# Substitutions in a minibinder against ribosomal protein mL49

The target was mL49, a protein of the large subunit of the mitochondrial ribosome, from a fungus of the Mucoromycotina.

Target sequence, possibly a single domain: MLRSLTLLARRSYTTANNAPSYFVSRTSNNGIPVYTDFKNGGTQHLTIIRRIEGDAEALKNEIVALFPDAPSNFARVNPVNNHIILKGIHMNEIKEWLIQKGF

Starting minibinder, 93 residues: DEELENLMDQLDDEFEEIDDADIASIISIADRLGDNFMYLVRRGRVGARRARRLFRRLARRFLRRARRRGLARLARRILRRLQRRLQRVLARQ

Computed backbone of the complex, before any changes:
């Protein structure tokens, strides 16, 4: 129910003919759920996007387009939890981009 | 301190999405946030006094969330392990 109402509100932010097939929910603290993980003793840096409903692959593809020089294994969707995992530290850029998209 | 605030937000967010009895997820959260914390201490070359103060802030929040789920004993055991990891990180500086 709430997700459907939010999708309708999002149409007023993105244009009439570009309705997204996904939605990113904010946390209960009204924060955008993008985080950095430091794995393998800090030698591997990841950016994680959580709380994605709908087509996470579509969202991933839009994000990948922001990084035209990125390698082919830059991003993936974990199908178990529907999270997007990016290589590198991109938390602030992704948060700002999501805000600009209306989330 | 911005990075610490982000760890706090992540901790809150991840606890909101797990079931009350999901011990494995609580352990996984602690391990990931612990790894992130230890990395930030090493990268920033944080001195022992400050690192212990920051660890206590994160630990209190983790314990509060776990206590609300009836898992205070588990949380304290995890935190003792993480404290030992912190001592090893500080000793290598």
């Amino acid at each position: 129910m709430l997700r459907s109402l939010t999708l309708l509100a999002r149409r007023s932010y993105t244009t009439a003919n570009n309705a997204p097939s996904y939605f990113v929910s904010r946390t209960s603290n009204n924060g955008i759920p993008v985080y950095t993980d430091f794995k393998n003793g800090g030698t591997q840096h990841l950016t994680i996007i959580r709380r994605i409903e709908g087509d996470a692959e579509a969202l991933k593809n839009e994000i990948v387009a922001l990084f035209p020089d990125a390698p082919s294994n830059f991003a993936r969707v974990n199908p178990v939890n529907n999270h997007i995992i990016l290589k590198g530290i991109h938390m602030n850029e992704i948060k700002e981009w999501l805000i600009q998209k209306g989330f | 301190d911005e990075e610490l605030e982000n760890l706090m937000d992540q901790l809150d967010d991840e606890f909101e999405e797990i079931d009350d009895a999901d011990i494995a997820s609580i352990i996984s959260i602690a391990d990931r946030l612990g790894d992130n914390f230890m990395y930030l201490v090493r990268r920033g070359r944080v001195g022992a006094r400050r690192a212990r103060r920051l660890f206590r802030r994160l630990a209190r929040r983790f314990l509060r969330r776990a206590r609300r789920r009836g898992l205070a004993r588990l949380a304290r055991r995890i935190l003792r392990r993480l404290q030992r990891r912190l001592q090893r990180v500080l000793a290598r500086q």

The site on the target centred on a strand bearing Tyr35, Asp37 and Phe38. Nearby loops supplied Thr27, Ser28, Gly41, Gly42 and the basic pair Arg50 and Arg51, while His45 lay in a strand and Met91 and Lys95 in a helix. The binder met this surface with its first two helices.

All structures and changes in binding described here were computed, and none was measured. Each round altered the best design so far, called the baseline, and every substitution was in the binder.

## Round 1: Tyr39Leu

Tyr39, in the binder's second helix, rested against target Phe38 and Gly42 and hydrogen-bonded to His45. With leucine there, computed binding went down, and tyrosine stayed. Leucine kept the packing but could not bond to His45, a loss that apparently outweighed a new hydrogen bond from binder Arg43 to the backbone of target Gly42.

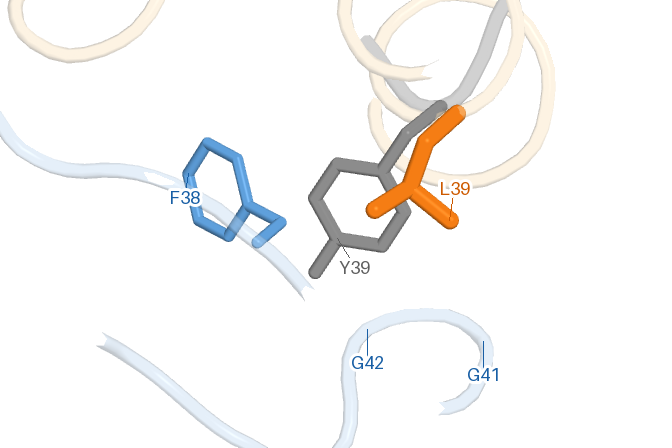
Tyr39Leu, with the old binder laid onto the new pose, showing the old side chain in gray, the new in orange, and target Phe38, Gly41 and Gly42 in blue. Each close-up shows one of several predicted models, with close polar atoms joined by dashes; the text follows the consensus of the predictions, so the two can differ.

## Round 2: Glu17Thr

In the binder's first helix, Glu17 formed salt bridges with target Arg50 and Arg51. The threonine variant ranked higher and became the baseline. Thr17 only grazed Arg50, so the contacts did not explain the gain, though they suggested that these salt bridges were dispensable.

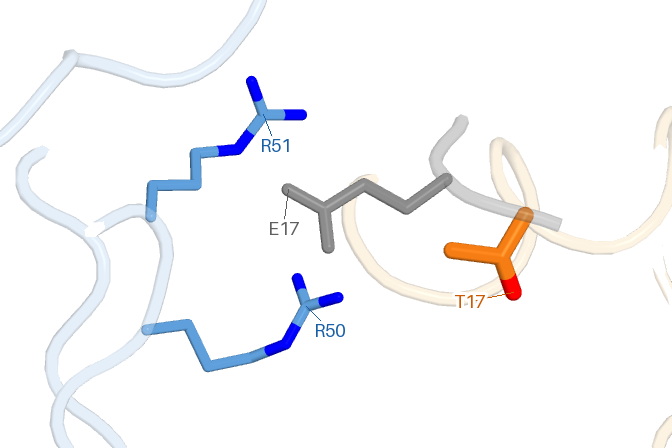
Glu17Thr beside target Arg50 and Arg51.

## Round 3: Arg32Glu

Arg32 of the second helix made only glancing contact with target Asp37. Predicted affinity fell sharply when its charge was reversed. Glu32 lay against Asp37, and repulsion between the two carboxylates was the likely cause; binder Tyr39 also lost contact with target Gly41.

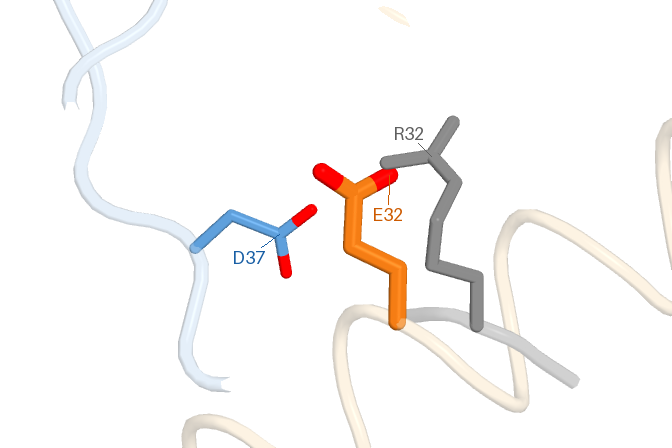
Arg32Glu next to target Asp37.

## Round 4: Gln10Met + Asp13His

Both first-helix residues leaned on target Tyr35. Asp13 also hydrogen-bonded to it, touched target Thr27 and formed salt bridges with Arg50 and Arg51. The pair came out far behind in the prediction. No reliable pose emerged; removing the carboxylate from between the arginines was a plausible cause, but this round did not separate the substitutions.

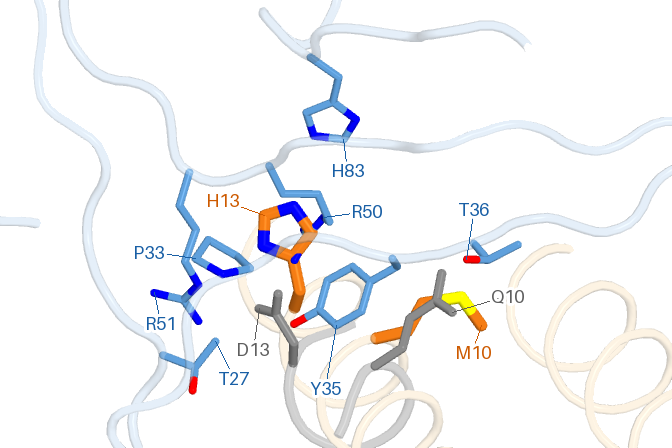
Gln10Met + Asp13His laid onto the earlier pose, near target Thr27, Tyr35, Arg50 and Arg51.

## Round 5: Glu3Met + Leu33Ile

Glu3, early in the first helix, brushed target Phe38 and Ile89, while Leu33 in the second had no lasting target contact. Computed binding went up, and both substitutions were carried forward.

Met3 settled against Phe38 and Ile89, whereas Ile33 remained unengaged. New hydrogen bonds joined binder Asn6 to target Lys95, binder Gln10 to target Asp37, and the backbone of binder Asp13 to target Arg50. Methionine probably suited the nonpolar patch better than glutamate, although neither substitution was tested alone.

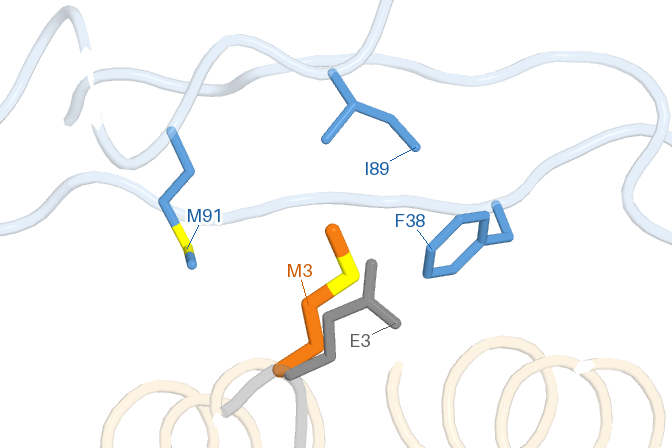
Glu3Met with target Phe38, Ile89 and Met91.

## Round 6: Leu40Phe

Leu40, in the second helix, lay against the ring of target Phe38. The phenylalanine variant ranked far worse. Its ring found no steady partner, and binder Gln10 and Asn36 lost their hydrogen bonds to target Asp37. The bulkier side chain may have fitted poorly and disturbed its neighbours.

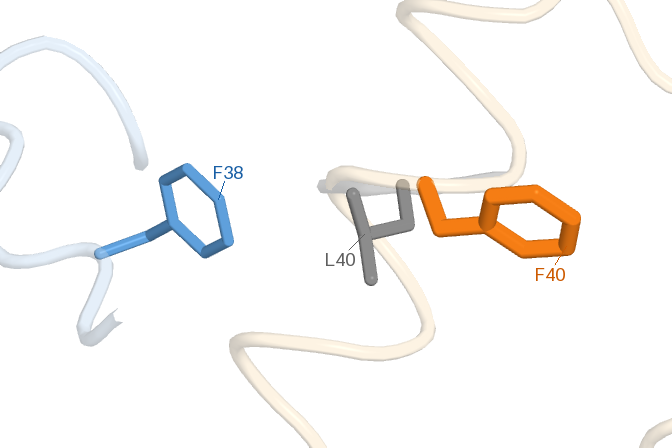
Leu40Phe and target Phe38.

## Round 7: Asp13Tyr + Leu40Tyr

Tyrosines replaced binder Asp13, the partner of target Tyr35, Arg50 and Arg51, and binder Leu40, which touched target Phe38. Predicted affinity fell steeply, and the binder could not be placed with confidence. Lost charge, added bulk or both could have been responsible.

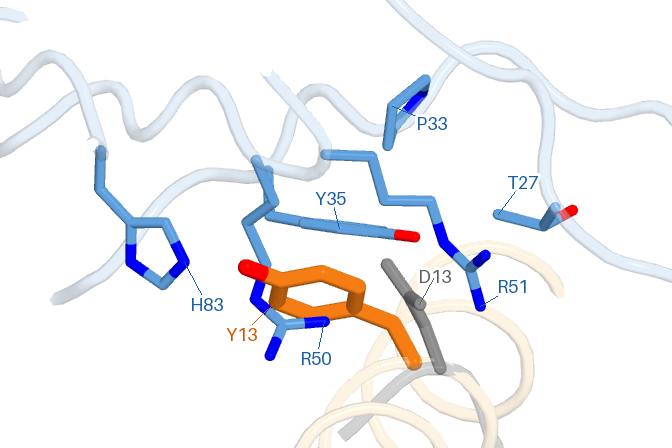
Asp13Tyr laid onto the earlier pose, among target Thr27, Tyr35, Arg50 and Arg51.

## Round 8: Asp9Phe + Asp13Asn + Thr17Asp

Along the first helix, Asp9 skimmed target Tyr35, Asp13 paired with both target arginines, and Thr17 by now hydrogen-bonded to target Arg50. This variant ranked much lower and had no dependable pose. Asparagine preserved the size of Asp13 without its charge, which hinted at an electrostatic cause, though the other substitutions may have contributed.

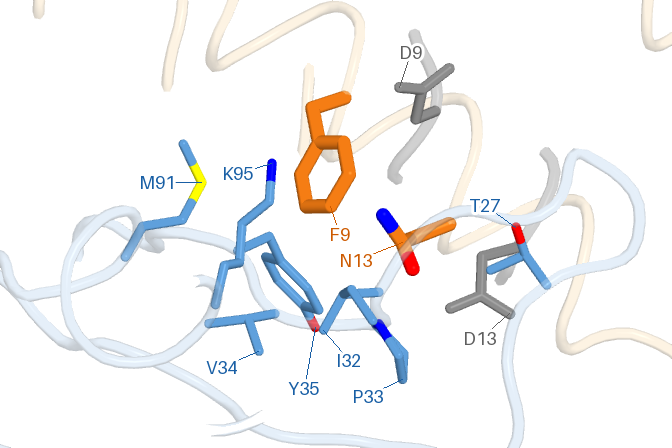
Asp9Phe + Asp13Asn with target residues including Thr27, Tyr35 and Met91.

## Round 9: Glu16Gln + Arg32Met

Binder Glu16 hydrogen-bonded to target Ser28 and formed a salt bridge with Arg51. Binder Arg32 now rested on target Asp37, close to the like charge of target Lys39. Neutralizing both sent computed binding far down.

Gln16 held only a hydrogen bond to Arg51, and Met32 scarcely reached Asp37. Weaker charge complementarity at either position probably cost more than was recovered by a new salt bridge between binder Glu14 and target Arg50.

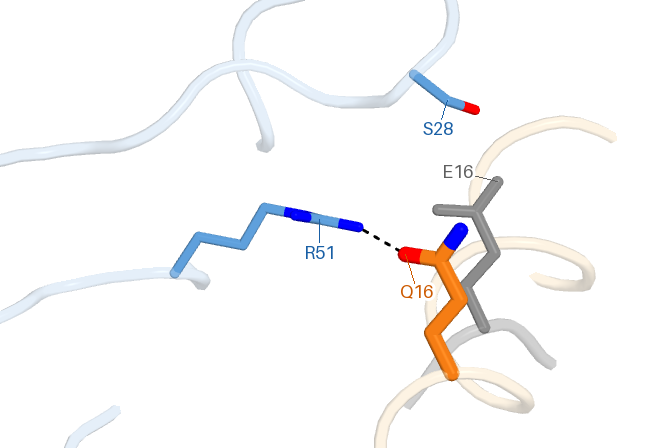
Glu16Gln beside target Ser28 and Arg51.

## Round 10: Glu14Arg + Glu16Leu + Leu40Val

In the baseline, Glu14 lightly touched target Arg50, Glu16 engaged target Ser28 and Arg51, and Leu40 met target Phe38. The combination ranked far lower. With no trustworthy pose, the reason remained open, but a more positive first helix would be expected to suit the arginine pair poorly.

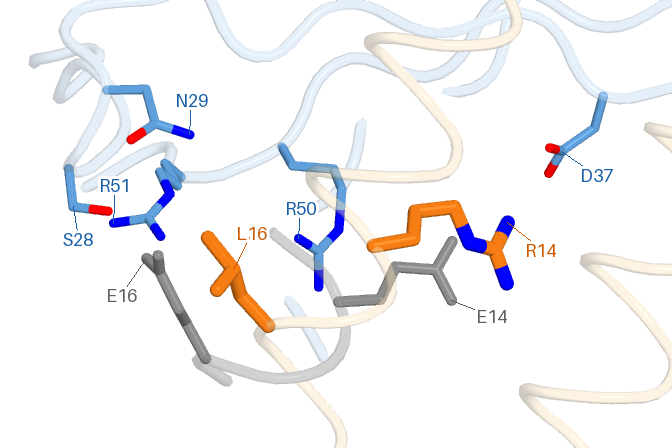
Glu14Arg + Glu16Leu laid onto the earlier pose, near target Ser28, Arg50 and Arg51.

## Round 11: Asn6Asp + Glu14Phe

Asn6 of the first helix sat against target Met91 and hydrogen-bonded to Lys95 and the backbone of Val34; binder Glu14 just reached target Arg50. Predicted affinity fell markedly, and the pose was uncertain. Aspartate lacks the amide hydrogens of asparagine and may have forfeited the backbone bond, though Phe14 could also have mattered.

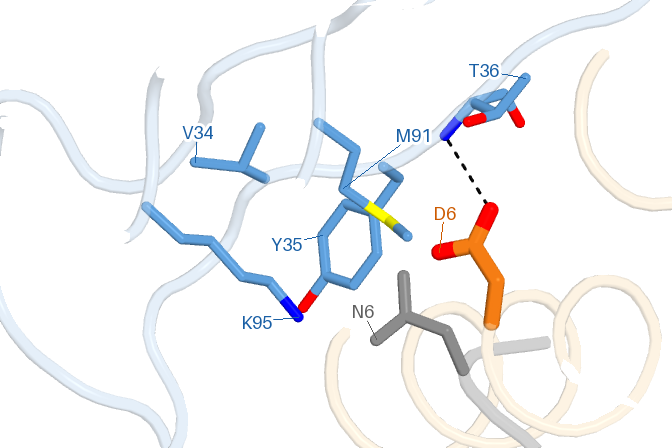
Asn6Asp with target Val34, Tyr35, Thr36, Met91 and Lys95.

## Round 12: Leu40Met

Methionine took the place of binder Leu40 beside target Phe38. Conservative as it was, the substitution came out far behind in the prediction. Met40, like phenylalanine before it, made no stable target contact, suggesting that the position depended on leucine's shape as well as its hydrophobicity.

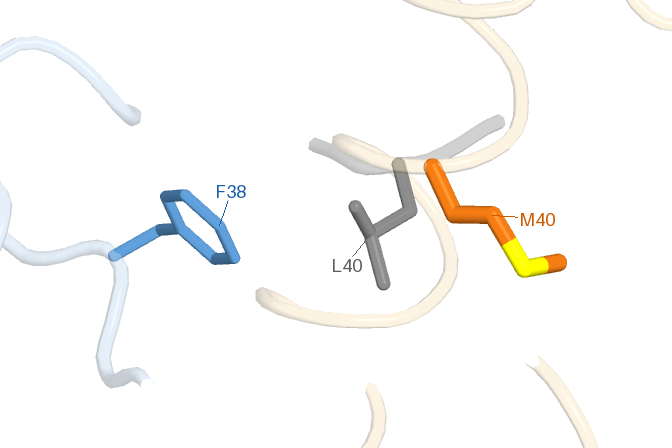
Leu40Met and target Phe38.

## Round 13: Glu2His + Gln10Asp + Tyr39Val

Binder Glu2 grazed target Asn92, Gln10 contacted target Tyr35 and Asp37, and Tyr39 spanned target Phe38, Gly42 and His45. The variant ranked worse.

His2 brushed target Met91, and Asp10 stayed on Tyr35 while exchanging its bond to Asp37 for a salt bridge with target Arg50. Val39 retained the packing but lost the His45 bond, as leucine had. That loss may have contributed, along with lost hydrogen bonds to target Lys95 and Arg50.

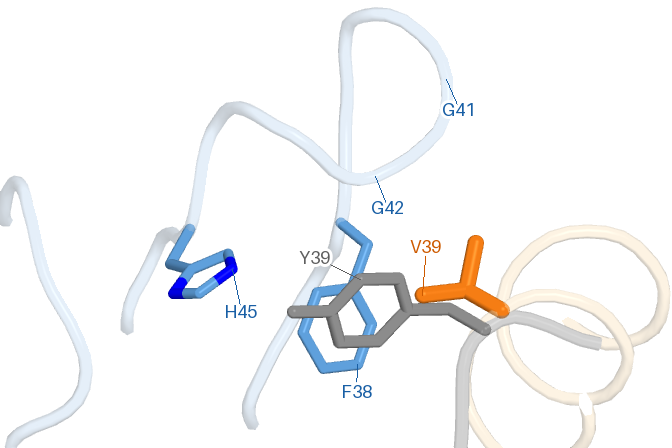
Tyr39Val with target Phe38, Gly41, Gly42 and His45.

## Round 14: Asp13Glu + Asn36Met + Tyr39His

Asn36, in the second helix, hydrogen-bonded to target Asp37 and the backbone of Thr36 and Phe38. Binder Asp13 held the target's arginine pair, and Tyr39 reached target His45. Computed binding went down a long way, leaving no credible pose. Methionine could not reproduce asparagine's hydrogen bonds, but any of the three substitutions might have been responsible.

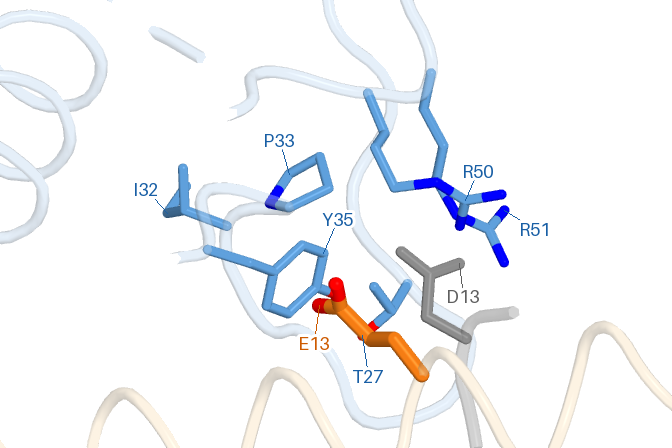
Asp13Glu laid onto the earlier pose, near target Thr27, Tyr35, Arg50 and Arg51.

## Round 15: Leu4Phe + Asp20Gly + Arg43Ser

Leu4 lay in the binder's first helix, Asp20 in a loop and Arg43 in the second helix, none in sustained contact with the target. The variant came out ahead in the prediction, and all three substitutions entered the baseline. The new residues made no steady target contacts either, leaving the gain unexplained; an effect on the binder's own conformation was one possibility.

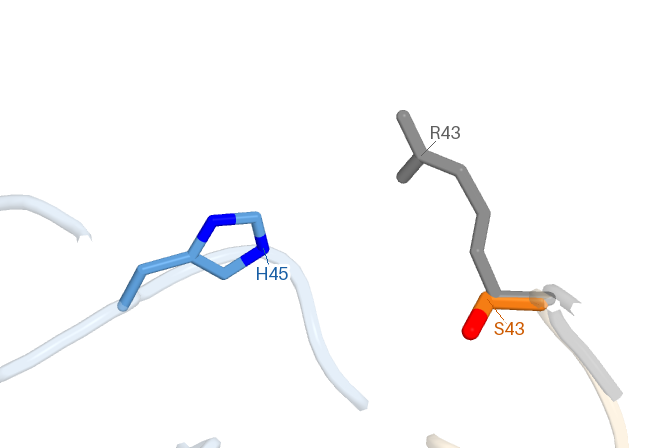
Arg43Ser shown with target His45.

## Round 16: Asp13His

In the new baseline, Asp13 touched target Thr27, hydrogen-bonded to Tyr35 and formed a salt bridge with Arg51. With histidine substituted, the design ranked far worse and had no reliable pose. This isolated one substitution from round 4 and supported the inference that a small, negatively charged side chain suited this spot.

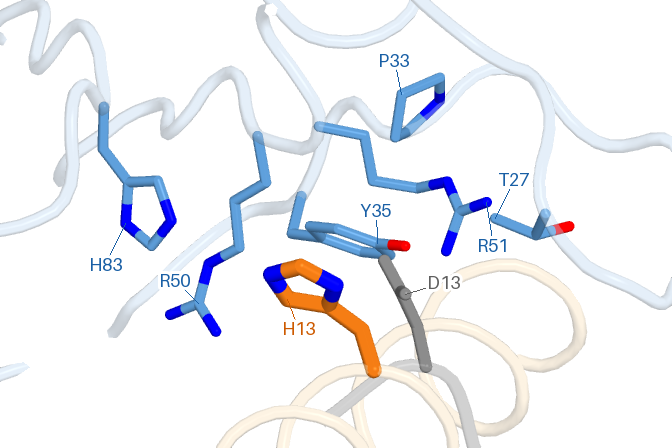
Asp13His among target Thr27, Tyr35, Arg50 and Arg51.

## Round 17: Glu2Asp + Asn6Leu + Tyr39Ala

Binder Glu2 skimmed target Met91 and Asn92, Asn6 bonded to the backbone of target Val34, and Tyr39 contacted target Phe38, Gly42 and His45. The fall in predicted affinity was large.

Asp2 had no steady partner. Leu6 still touched Met91 and Ala39 still touched Phe38, but both positions lost their hydrogen bonds, and binder Met3, Leu40 and Arg42 lost contacts too. Nonpolar contact alone seemed a poor replacement.

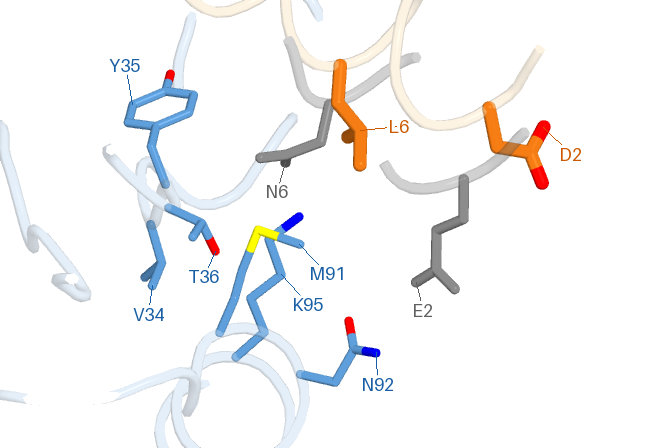
Glu2Asp + Asn6Leu near target Val34, Met91, Asn92 and Lys95.

## Round 18: Asn6Glu + Asp13Asn + Asp35Pro

Binder Asn6 engaged target Val34 and Met91, Asp13 held target Tyr35 and Arg51, and Asp35 only brushed target Phe38. The design ranked much lower, and its placement was unresolved. Besides the changes to two polar contacts, proline may have distorted the second helix.

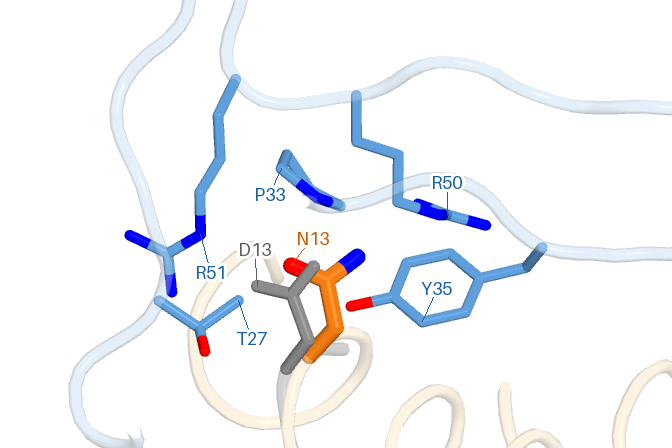
Asp13Asn laid onto the earlier pose, beside target Thr27, Tyr35, Arg50 and Arg51.

## Round 19: Asp9Leu + Glu14Gln + Glu16Trp

Binder Asp9 and Glu14 made marginal contact with target Tyr35 and Arg50, respectively, while Glu16 bonded to target Ser28 and Arg51. Computed binding went down sharply, with no convincing pose. Removing three acids near a basic patch was a plausible cause, as was the bulk of tryptophan.

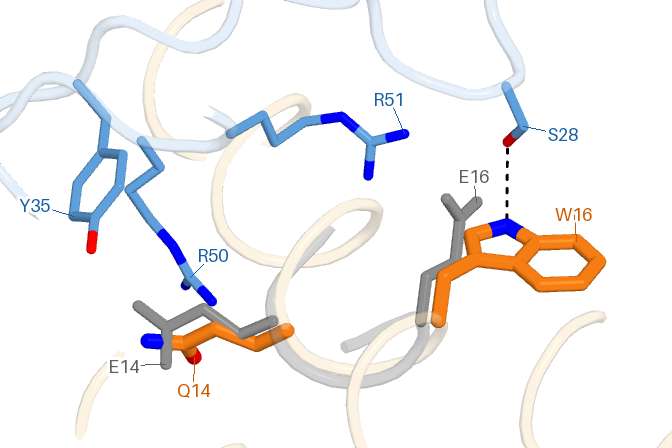
Glu14Gln + Glu16Trp with target Ser28, Tyr35, Arg50 and Arg51.

## The resulting design and what the site favored

The best design was that of round 15, carrying Glu3Met + Leu4Phe + Glu17Thr + Asp20Gly + Leu33Ile + Arg43Ser. It ranked far better than the start, and its interface was predicted with confidence.

Final sequence: DEMFENLMDQLDDEFETIDGADIASIISIADRIGDNFMYLVRSGRVGARRARRLFRRLARRFLRRARRRGLARLARRILRRLQRRLQRVLARQ

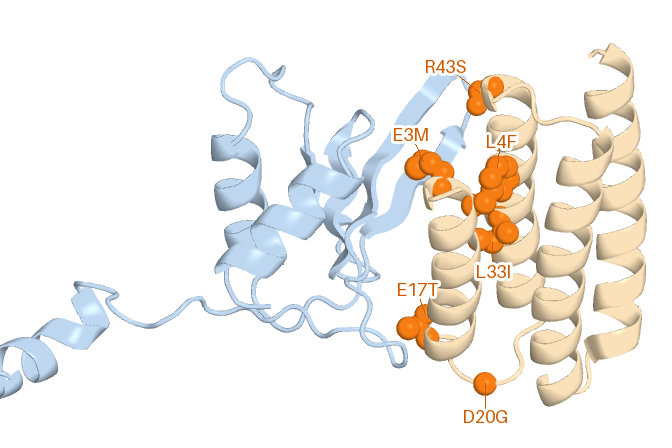
The final complex, with the target in pale blue, the binder in pale orange and side chains that differ from the start as orange spheres.

On the binder's first helix, the predictions favored a short acid, Asp13, against target Tyr35 and Arg51, and Glu16 reaching target Ser28 and Arg51. They also favored neutral amides, Asn6 at the backbone of target Val34 and Gln10 at target Tyr35 and Asp37, with nonpolar Met3 on target Thr36 and Phe38. Of these, only position 13 was varied alone.

On the second helix, they favored Arg32 beside target Asp37, Asn36 hydrogen-bonding along the target strand, and Leu40 on target Phe38. Tyr39 supplied both packing and a hydrogen bond to target His45. Arg42 bonded to the backbone of target Gly41 but was never varied.

The predictions disfavored an acid at binder position 32, replacements for Leu40 even when hydrophobic, aliphatic residues at 39, and designs that removed the charge at 13 or 16.